# Nanobody design against a Streptomycetaceae carrier domain-containing protein

Target, a carrier domain-containing protein from Streptomycetaceae: MSPVQSILRSALTAKFEVPGSAIVPEASLESLGLDSLSLAELALILQEELGVKVEEHETAGSTTVGELSRVLLAKCATATAGAQ

Starting nanobody (numbered sequentially, like the target): EVQLVESGGGLVQPGGSLRLSCAASGFTISDYVMAWFRQAPGKEREGVSGIVVSSGRAYYADSVKGRFTISSDNAKNTVYLQMNSLRPEDTAVYYCARIDFVFSSGDNDVEKYYWGKGTLVTVSS

Structure prediction before any mutation:
Amino acid sequence: MSPVQSILRSALTAKFEVPGSAIVPEASLESLGLDSLSLAELALILQEELGVKVEEHETAGSTTVGELSRVLLAKCATATAGAQ
Amino acid sequence: EVQLVESGGGLVQPGGSLRLSCAASGFTISDYVMAWFRQAPGKEREGVSGIVVSSGRAYYADSVKGRFTISSDNAKNTVYLQMNSLRPEDTAVYYCARIDFVFSSGDNDVEKYYWGKGTLVTVSS
Repeated sequence: MSPVQSILRSALTAKFEVPGSAIVPEASLESLGLDSLSLAELALILQEELGVKVEEHETAGSTTVGELSRVLLAKCATATAGAQ
Repeated sequence: EVQLVESGGGLVQPGGSLRLSCAASGFTISDYVMAWFRQAPGKEREGVSGIVVSSGRAYYADSVKGRFTISSDNAKNTVYLQMNSLRPEDTAVYYCARIDFVFSSGDNDVEKYYWGKGTLVTVSS
């Protein structure tokens, strides 16, 4: 199991109380009920837990779970100690 | 059937350039993260570069930033790695990969890598 999958799902379910059944690749973050403050908090959580820089535009409300997952996977695959 | 076929490896002197190709079949690369990894003798396989093909966003390991460029040609279903200013420490077998984030319903998400067979790059004077 990739840490990306675990961390993203856990953040959405535990921190933002998104039902696990709603977390599908085509769902946009705004459709899951995240407002602009929640989107900013999500980026910080992901950055802290994954150890990669997460840019604000990468967690825009129109971003889907699938798209965000792909960005995080690519960042983590090329990560070296805090440089990405 | 998912297949990834790398080509373009070879022997090159320090400071030289090579362009690797990864021809994909059995799927459309535009839906995936495509990446290059490398494994030098006695070392673990490490990520070199990745691209989110749908957006064109590219990422690089610090050791290759400014020297390597990942790109894709969606019409040819092919990913490239342009390697410039090559150094002896770049010597490795280079692997193309497709990285899946497969949502398998409910709470059993799966990350899976599909690997090519690799192409050898040797940088030596």

Every structure and binding outcome here comes from computation, not experiment.

## Design 1: Asn59

The starting nanobody, the current lead, receives asparagine in place of Tyr59. This CDR2 tyrosine hydrogen-bonds to the target's Glu58 and packs against its Ala74 and Lys75. Here the substitution lowers predicted binding. Asparagine keeps the packing but loses the hydrogen bond, probably because it is too short to reach Glu58.

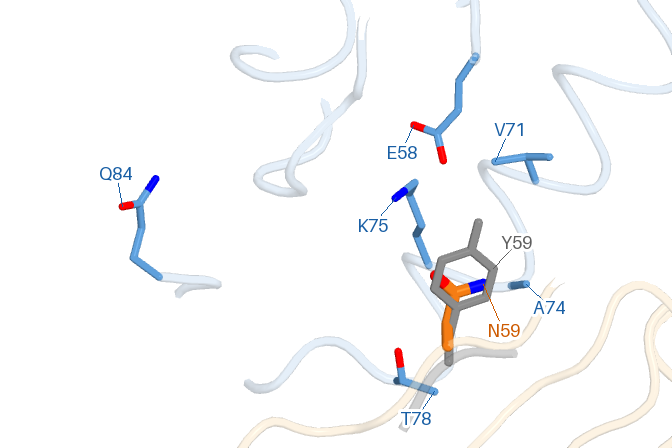
Asparagine in place of Tyr59 near target Glu58, Ala74 and Lys75, with the old side chain gray, the new one orange and target residues blue. Only one of the repeated predictions is pictured each time, with dashes for its possible hydrogen bonds; the description keeps to bonds found in a majority of the models.

## Design 2: Tyr111

CDR3 takes tyrosine in place of Glu111, which hydrogen-bonds to target Ser2 and rests against Ser2 and Leu73. Predicted engagement of the target wanes sharply, and no reliable complex emerges. A bulky, neutral ring may fit poorly where a flexible carboxylate meets the target's N-terminus.

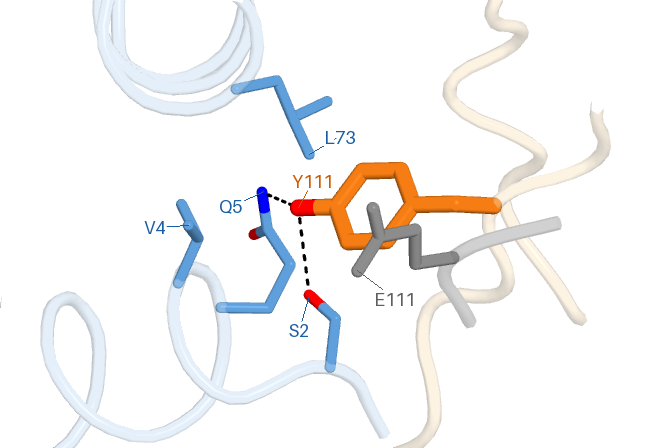
Tyrosine in place of Glu111, with target Ser2, Gln5 and Leu73.

## Design 3: Trp52

This design has tryptophan in place of Val52, a CDR2 residue lying against Arg70 and Val71 of a target helix. The predicted direction for binding is steeply downward. The nanobody cannot be placed with confidence, perhaps because the indole needs far more room than valine leaves.

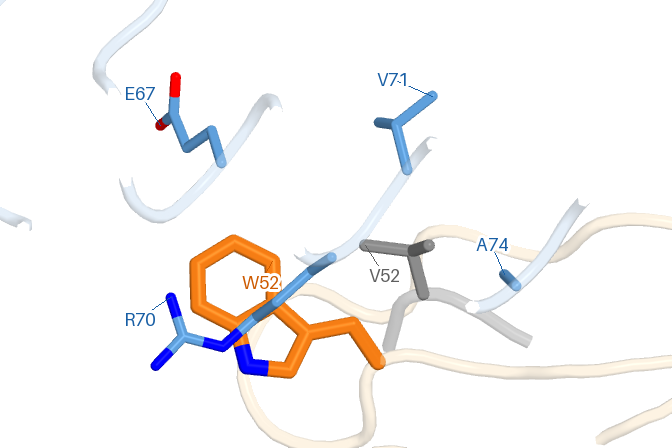
Tryptophan in place of Val52, with target Arg70 and Val71.

## Design 4: Gly59, Leu101, Tyr106 and Arg109

The substitutions are glycine in place of Tyr59 and, in CDR3, leucine in place of Phe101, tyrosine in place of Gly106 and arginine in place of Asp109. Phe101 packs against target Gln5, Ser69 and Leu73, and the Gly106 backbone hydrogen-bonds to target Arg9. Asp109 leans on Gln5 and forms a salt bridge with Arg9.

Given these, the nanobody is predicted to bind much worse than the current lead, with no dependable pose. Turning a salt bridge into a pair of positive charges is a plausible cause, though no substitution is isolated.

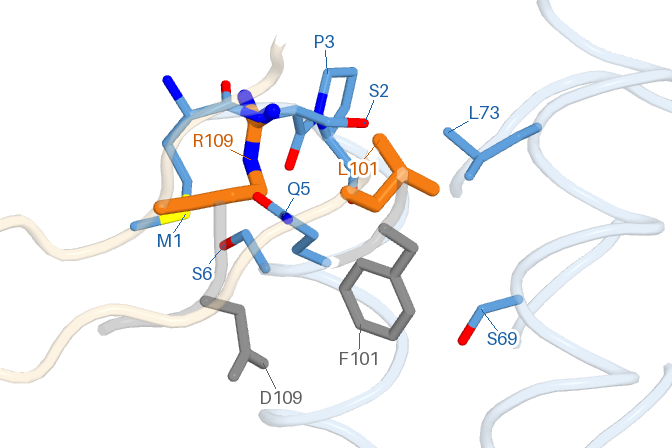
Leucine in place of Phe101 and arginine in place of Asp109, overlaid on the earlier pose near target Gln5, Ser69 and Leu73.

## Design 5: Asp59, Val99, Ile103 and Asn111

This design combines aspartate in place of Tyr59, valine in place of Ile99, isoleucine in place of Phe103 and asparagine in place of Glu111. In CDR3, Ile99 touches target Leu73, while Phe103 covers target Ile23, Val24 and Pro25.

The modelled interface is far less stable, and its geometry is uncertain. Every side chain shrinks, which could loosen the packing, and the aspartate may also repel target Glu58.

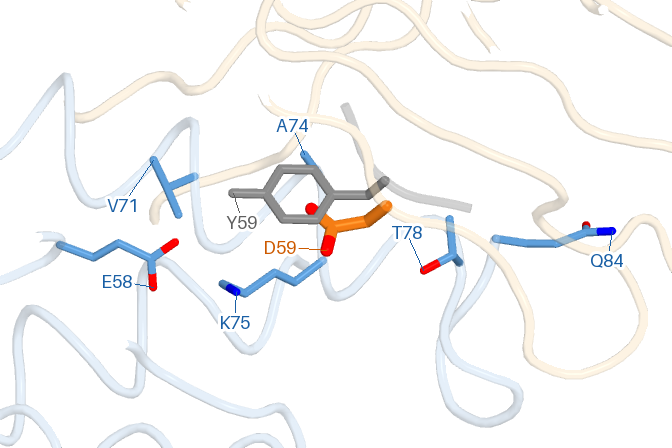
Aspartate in place of Tyr59, with target Glu58, Ala74 and Lys75.

## Design 6: Arg33, Ser59, Tyr101 and Leu110

The nanobody receives arginine in place of Val33, serine in place of Tyr59, tyrosine in place of Phe101 and leucine in place of Val110. Val33, in CDR1, packs against target Arg70 and Ala74, and the Val110 backbone in CDR3 hydrogen-bonds to target Gln5.

Here the set greatly lowers predicted binding and leaves no trustworthy complex. A long, positive side chain beside target Arg70 is one suspect, but the effects cannot be separated.

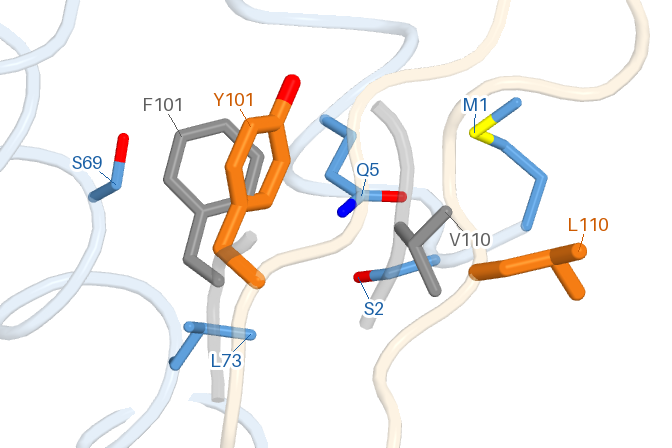
Tyrosine in place of Phe101 and leucine in place of Val110, overlaid on the earlier pose near target Gln5, Ser69 and Leu73.

## Design 7: Leu59, Met99, Glu107 and His111

This design carries leucine in place of Tyr59, methionine in place of Ile99, glutamate in place of Asp107 and histidine in place of Glu111. Asp107, in CDR3, only grazes target Arg9, while the others contact the target as described above.

Computed engagement falls away steeply, with no settled pose. Leucine cannot make the tyrosine's hydrogen bond to target Glu58, and histidine may replace the carboxylate at target Ser2 poorly; either could contribute.

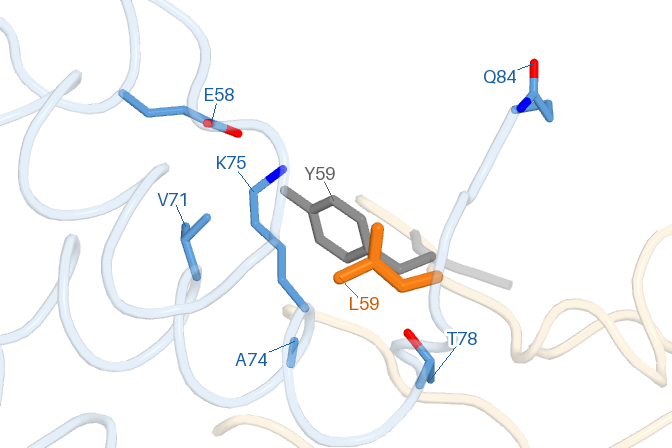
Leucine in place of Tyr59, with target Glu58, Ala74 and Lys75.

## Design 8: Glu107, Ser109, Ile110 and Tyr111

CDR3 receives glutamate in place of Asp107, serine in place of Asp109, isoleucine in place of Val110 and tyrosine in place of Glu111. This stretch faces target Ser2, Gln5, Arg9 and Leu73.

Predicted binding heads far downward, and the complex is unresolved. Tyr111 alone has that effect in design 2, so it may be enough here, although serine also removes the charge that pairs with target Arg9.

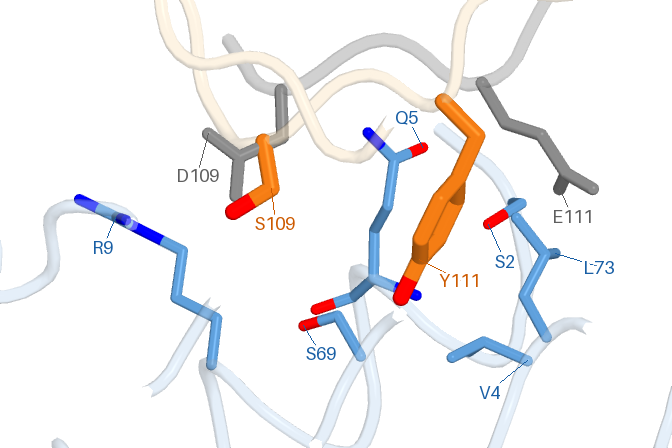
Tyrosine in place of Glu111 and serine in place of Asp109, with target Ser2, Gln5, Arg9 and Leu73.

## Design 9: Lys59 and Asn103

This design pairs lysine in place of Tyr59 with asparagine in place of Phe103. The old rings lie on the target's Ala74 and Lys75 and on its Ile23 to Pro25 stretch, respectively.

With this pair, the nanobody is expected to bind much worse, and no convincing pose appears. Lysine may be repelled by target Lys75, and a small amide is probably poor cover for a nonpolar patch.

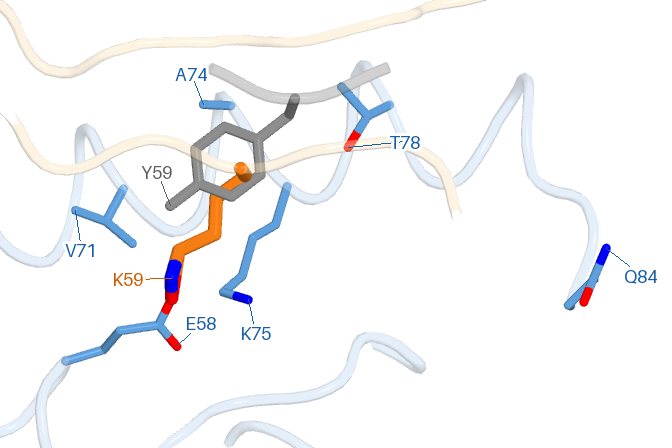
Lysine in place of Tyr59, with target Glu58, Ala74 and Lys75.

## Design 10: Arg32 and Glu50

CDR1 takes arginine in place of Tyr32, which brushes target Arg70. CDR2 takes glutamate in place of Gly50, which just reaches target Thr78.

The predicted interface is much less stable, with no reliable arrangement of the chains. Arginine may repel target Arg70, or glutamate may be too large for the space beside the helix.

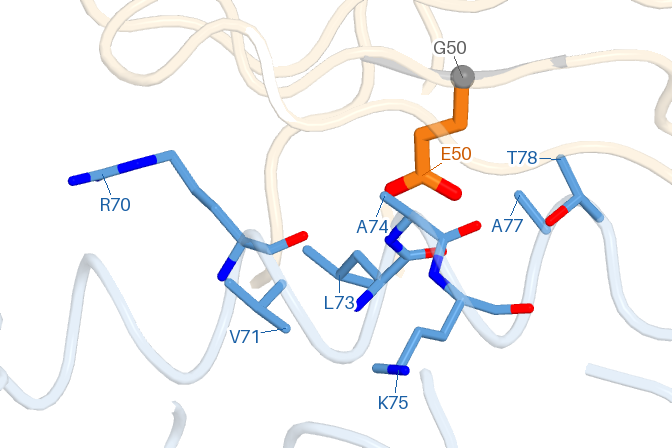
Glutamate in place of Gly50, overlaid on the earlier pose near target Ala74, Ala77 and Thr78.

## Design 11: Leu110

The only substitution is leucine in place of Val110, whose backbone hydrogen-bonds to target Gln5. Here predicted binding holds about steady, and the starting nanobody remains the current lead.

Leucine lacks that bond and only skims target Met1, Ser2 and Gln5, so the position seems to contribute little. This suggests that the loss in design 6 owes more to its other substitutions.

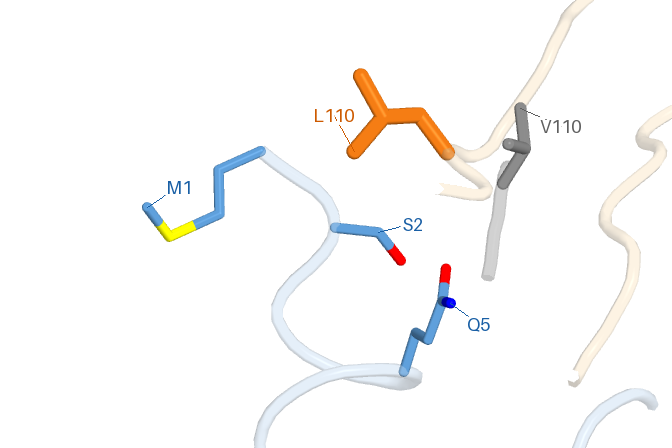
Leucine in place of Val110, with target Met1, Ser2 and Gln5.

## Design 12: Ile57 and Ser102

This design has isoleucine in place of Arg57, a CDR2 residue that hydrogen-bonds to target His57, and serine in place of Val102, a CDR3 residue that grazes target Gln5. Predicted engagement intensifies, and the design becomes the current lead.

Ile57 makes no lasting contact and Ser102 still only grazes Gln5, but the nanobody's Phe101 now also packs against target Gly66. CDR3 may settle more closely, though the contacts do not show which substitution helps.

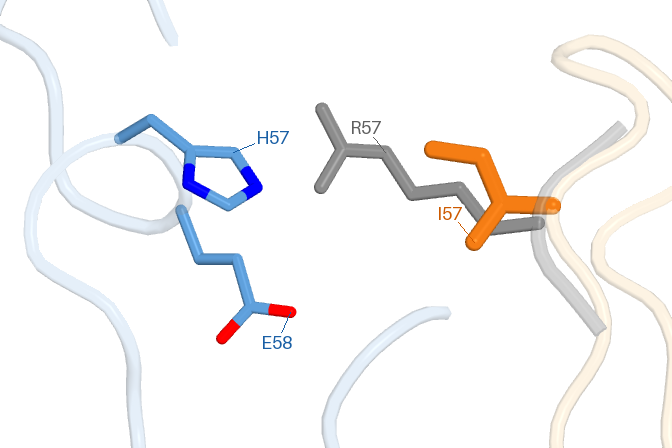
Isoleucine in place of Arg57, with target His57 and Glu58.

## Design 13: Tyr99 and Leu111

The current lead receives tyrosine in place of Ile99 and leucine in place of Glu111, both of which now pack against target Leu73. The computed direction for binding is sharply downward, with no credible pose. The ring may crowd Leu73, and leucine removes a charge beside the target's N-terminus.

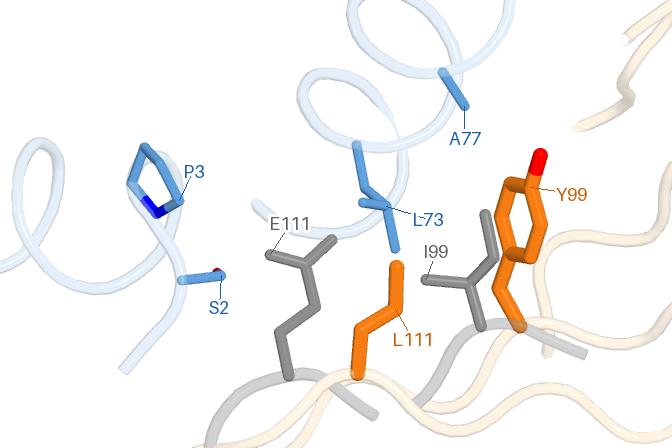
Leucine in place of Glu111 and tyrosine in place of Ile99, with target Ser2, Leu73 and Ala77.

## Design 14: Tyr99

This design has only tyrosine in place of Ile99, the neighbor of target Leu73. Given this substitution, the nanobody is predicted to bind much worse than the current lead, and its placement is uncertain. The ring is probably too large here. It could account for design 13 by itself, leaving the effect of Leu111 unknown.

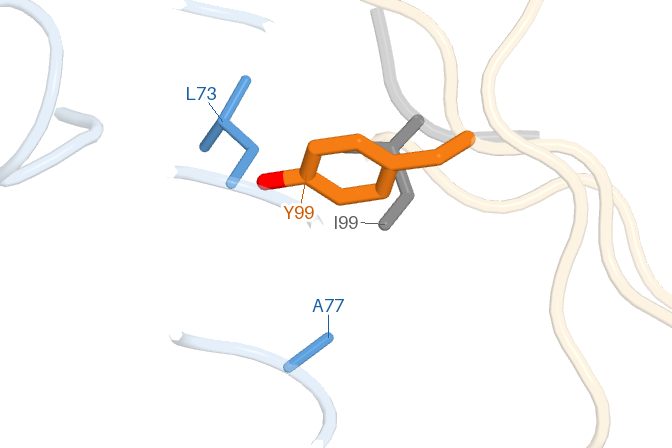
Tyrosine in place of Ile99, with target Leu73 and Ala77.

## Design 15: Ser50

CDR2 takes serine in place of Gly50, which has only a marginal contact with target Thr78. The modelled interface is more stable, and this design becomes the current lead.

Ser50 packs against target Ala74 and hydrogen-bonds to its backbone, and the nanobody's Val110 regains its backbone bond to target Gln5. A small hydroxyl side chain seems to fill a gap that the glutamate of design 10 may overfill.

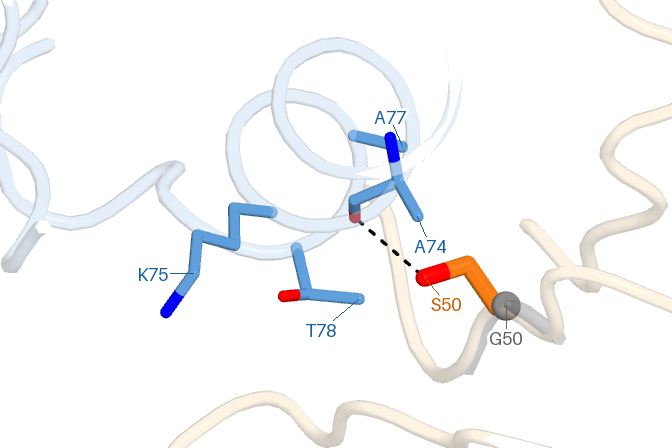
Serine in place of Gly50, with target Ala74 and Thr78.

## Design 16: Thr31, Asp104, Gly107 and Gly110

The substitutions are threonine in place of Asp31 in CDR1 and, in CDR3, aspartate in place of Ser104, glycine in place of Asp107 and glycine in place of Val110. Asp31 brushes target Arg70, and Asp107 has no steady partner. The Ser104 and Val110 backbones hydrogen-bond to target Arg9 and Gln5, respectively.

Here the set raises predicted binding, and all of it carries forward into the current lead. Both backbone bonds fade to light contacts, Thr31 still brushes Arg70, and Gly107 stays clear of the target. The contacts do not explain the gain, although the glycines might relax the loop and Asp104 might favor nearby Arg9.

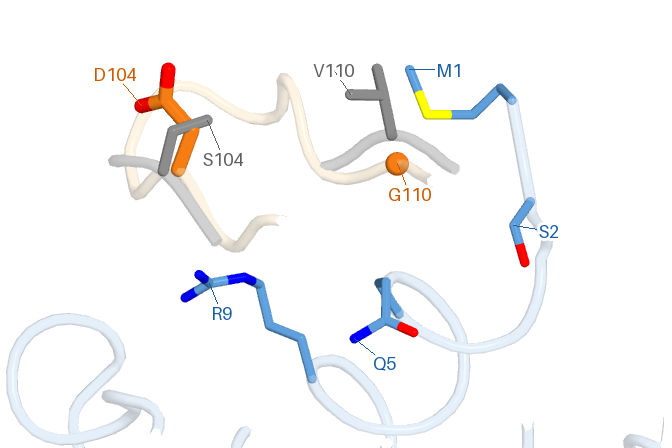
Glycine in place of Val110 and aspartate in place of Ser104, with target Gln5 and Arg9.

## Design 17: Asp31 and Leu33

CDR1 receives aspartate in place of Thr31, which skims target Arg70, and leucine in place of Val33, which packs against target Arg70 and Ala74. Predicted engagement wanes greatly relative to the current lead.

Asp31 still only skims Arg70. Leu33 additionally reaches target Leu73, but the nanobody's Ile99 loses Leu73 and its framework Phe37 loses target Ala77. The longer leucine may prop the surfaces apart, though it is not tested alone.

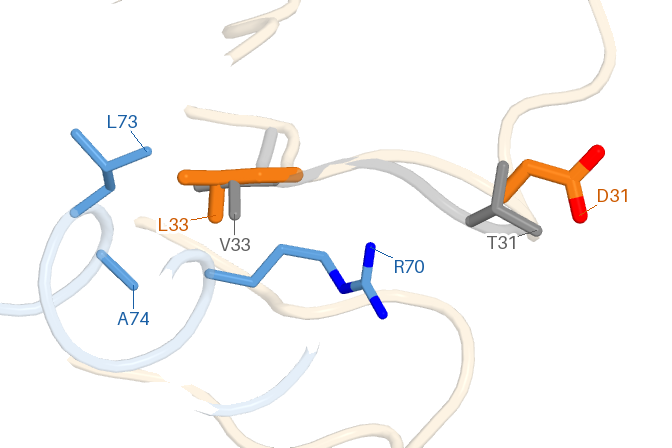
Leucine in place of Val33 and aspartate in place of Thr31, with target Arg70, Leu73 and Ala74.

## Design 18: Asn59 and Val108

This design has asparagine in place of Tyr59, which now only packs against target Ala74 and Lys75, and valine in place of Asn108, a CDR3 residue without a steady partner. Predicted binding moves far downward from the current lead.

Asn59 trades Ala74 for target Thr78, and Val108 finds no partner. The nanobody's Val52 gains target Val71, and its Ser102 backbone bonds to target Gln5. However, its Phe37, Phe101 and Asp109 lose their packing on target Ala77, Gly66 and Arg9, respectively. Together with design 1, this suggests that the tyrosine ring itself helps seat the nanobody.

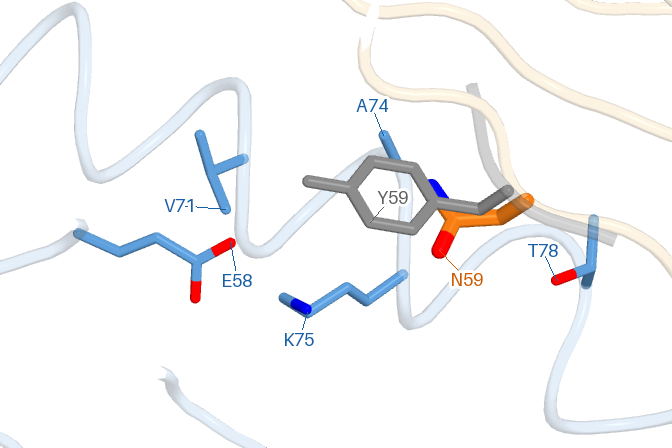
Asparagine in place of Tyr59, with target Ala74, Lys75 and Thr78.

## Final design

Design 16 is the best overall, with a confidently modelled interface and far better predicted binding than the start. It carries Thr31, Ser50, Ile57, Ser102, Asp104, Gly107 and Gly110.

Final sequence: EVQLVESGGGLVQPGGSLRLSCAASGFTISTYVMAWFRQAPGKEREGVSSIVVSSGIAYYADSVKGRFTISSDNAKNTVYLQMNSLRPEDTAVYYCARIDFSFDSGGNDGEKYYWGKGTLVTVSS

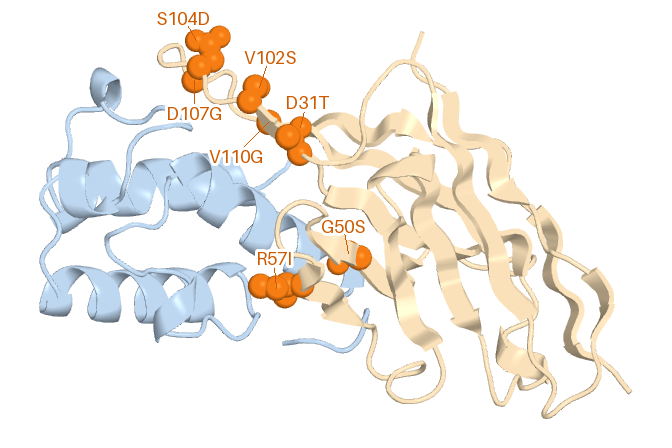
The whole final complex, with the target pale blue, the nanobody pale orange and side chains that differ from the start as orange spheres.

## What the target wants from a binder

The predictions favor a close fit along the target helix around Arg70, Leu73 and Ala74. On the nanobody, that means compact nonpolar side chains at 33, 52 and 99, a serine at 50 that bonds to the target backbone, and the rings of Phe37 and Tyr59.

In CDR3, the favored design keeps Phe101 against target Gln5, Gly66, Ser69 and Leu73, and Phe103 against Gln5, Leu8, Arg9, Ile23 and Val65. Its Asp109 pairs with target Arg9, and its Glu111 hydrogen-bonds to target Ser2. Positions 57, 102, 104, 107 and 110 appear more forgiving.

The predictions argue against large aromatics at 52, 99 and 111, and against giving up Tyr59. Less directly, since these changes appear only in combinations, they disfavor enlarging Val33, replacing either CDR3 interface phenylalanine, or placing positive charge opposite target Arg9 or Arg70.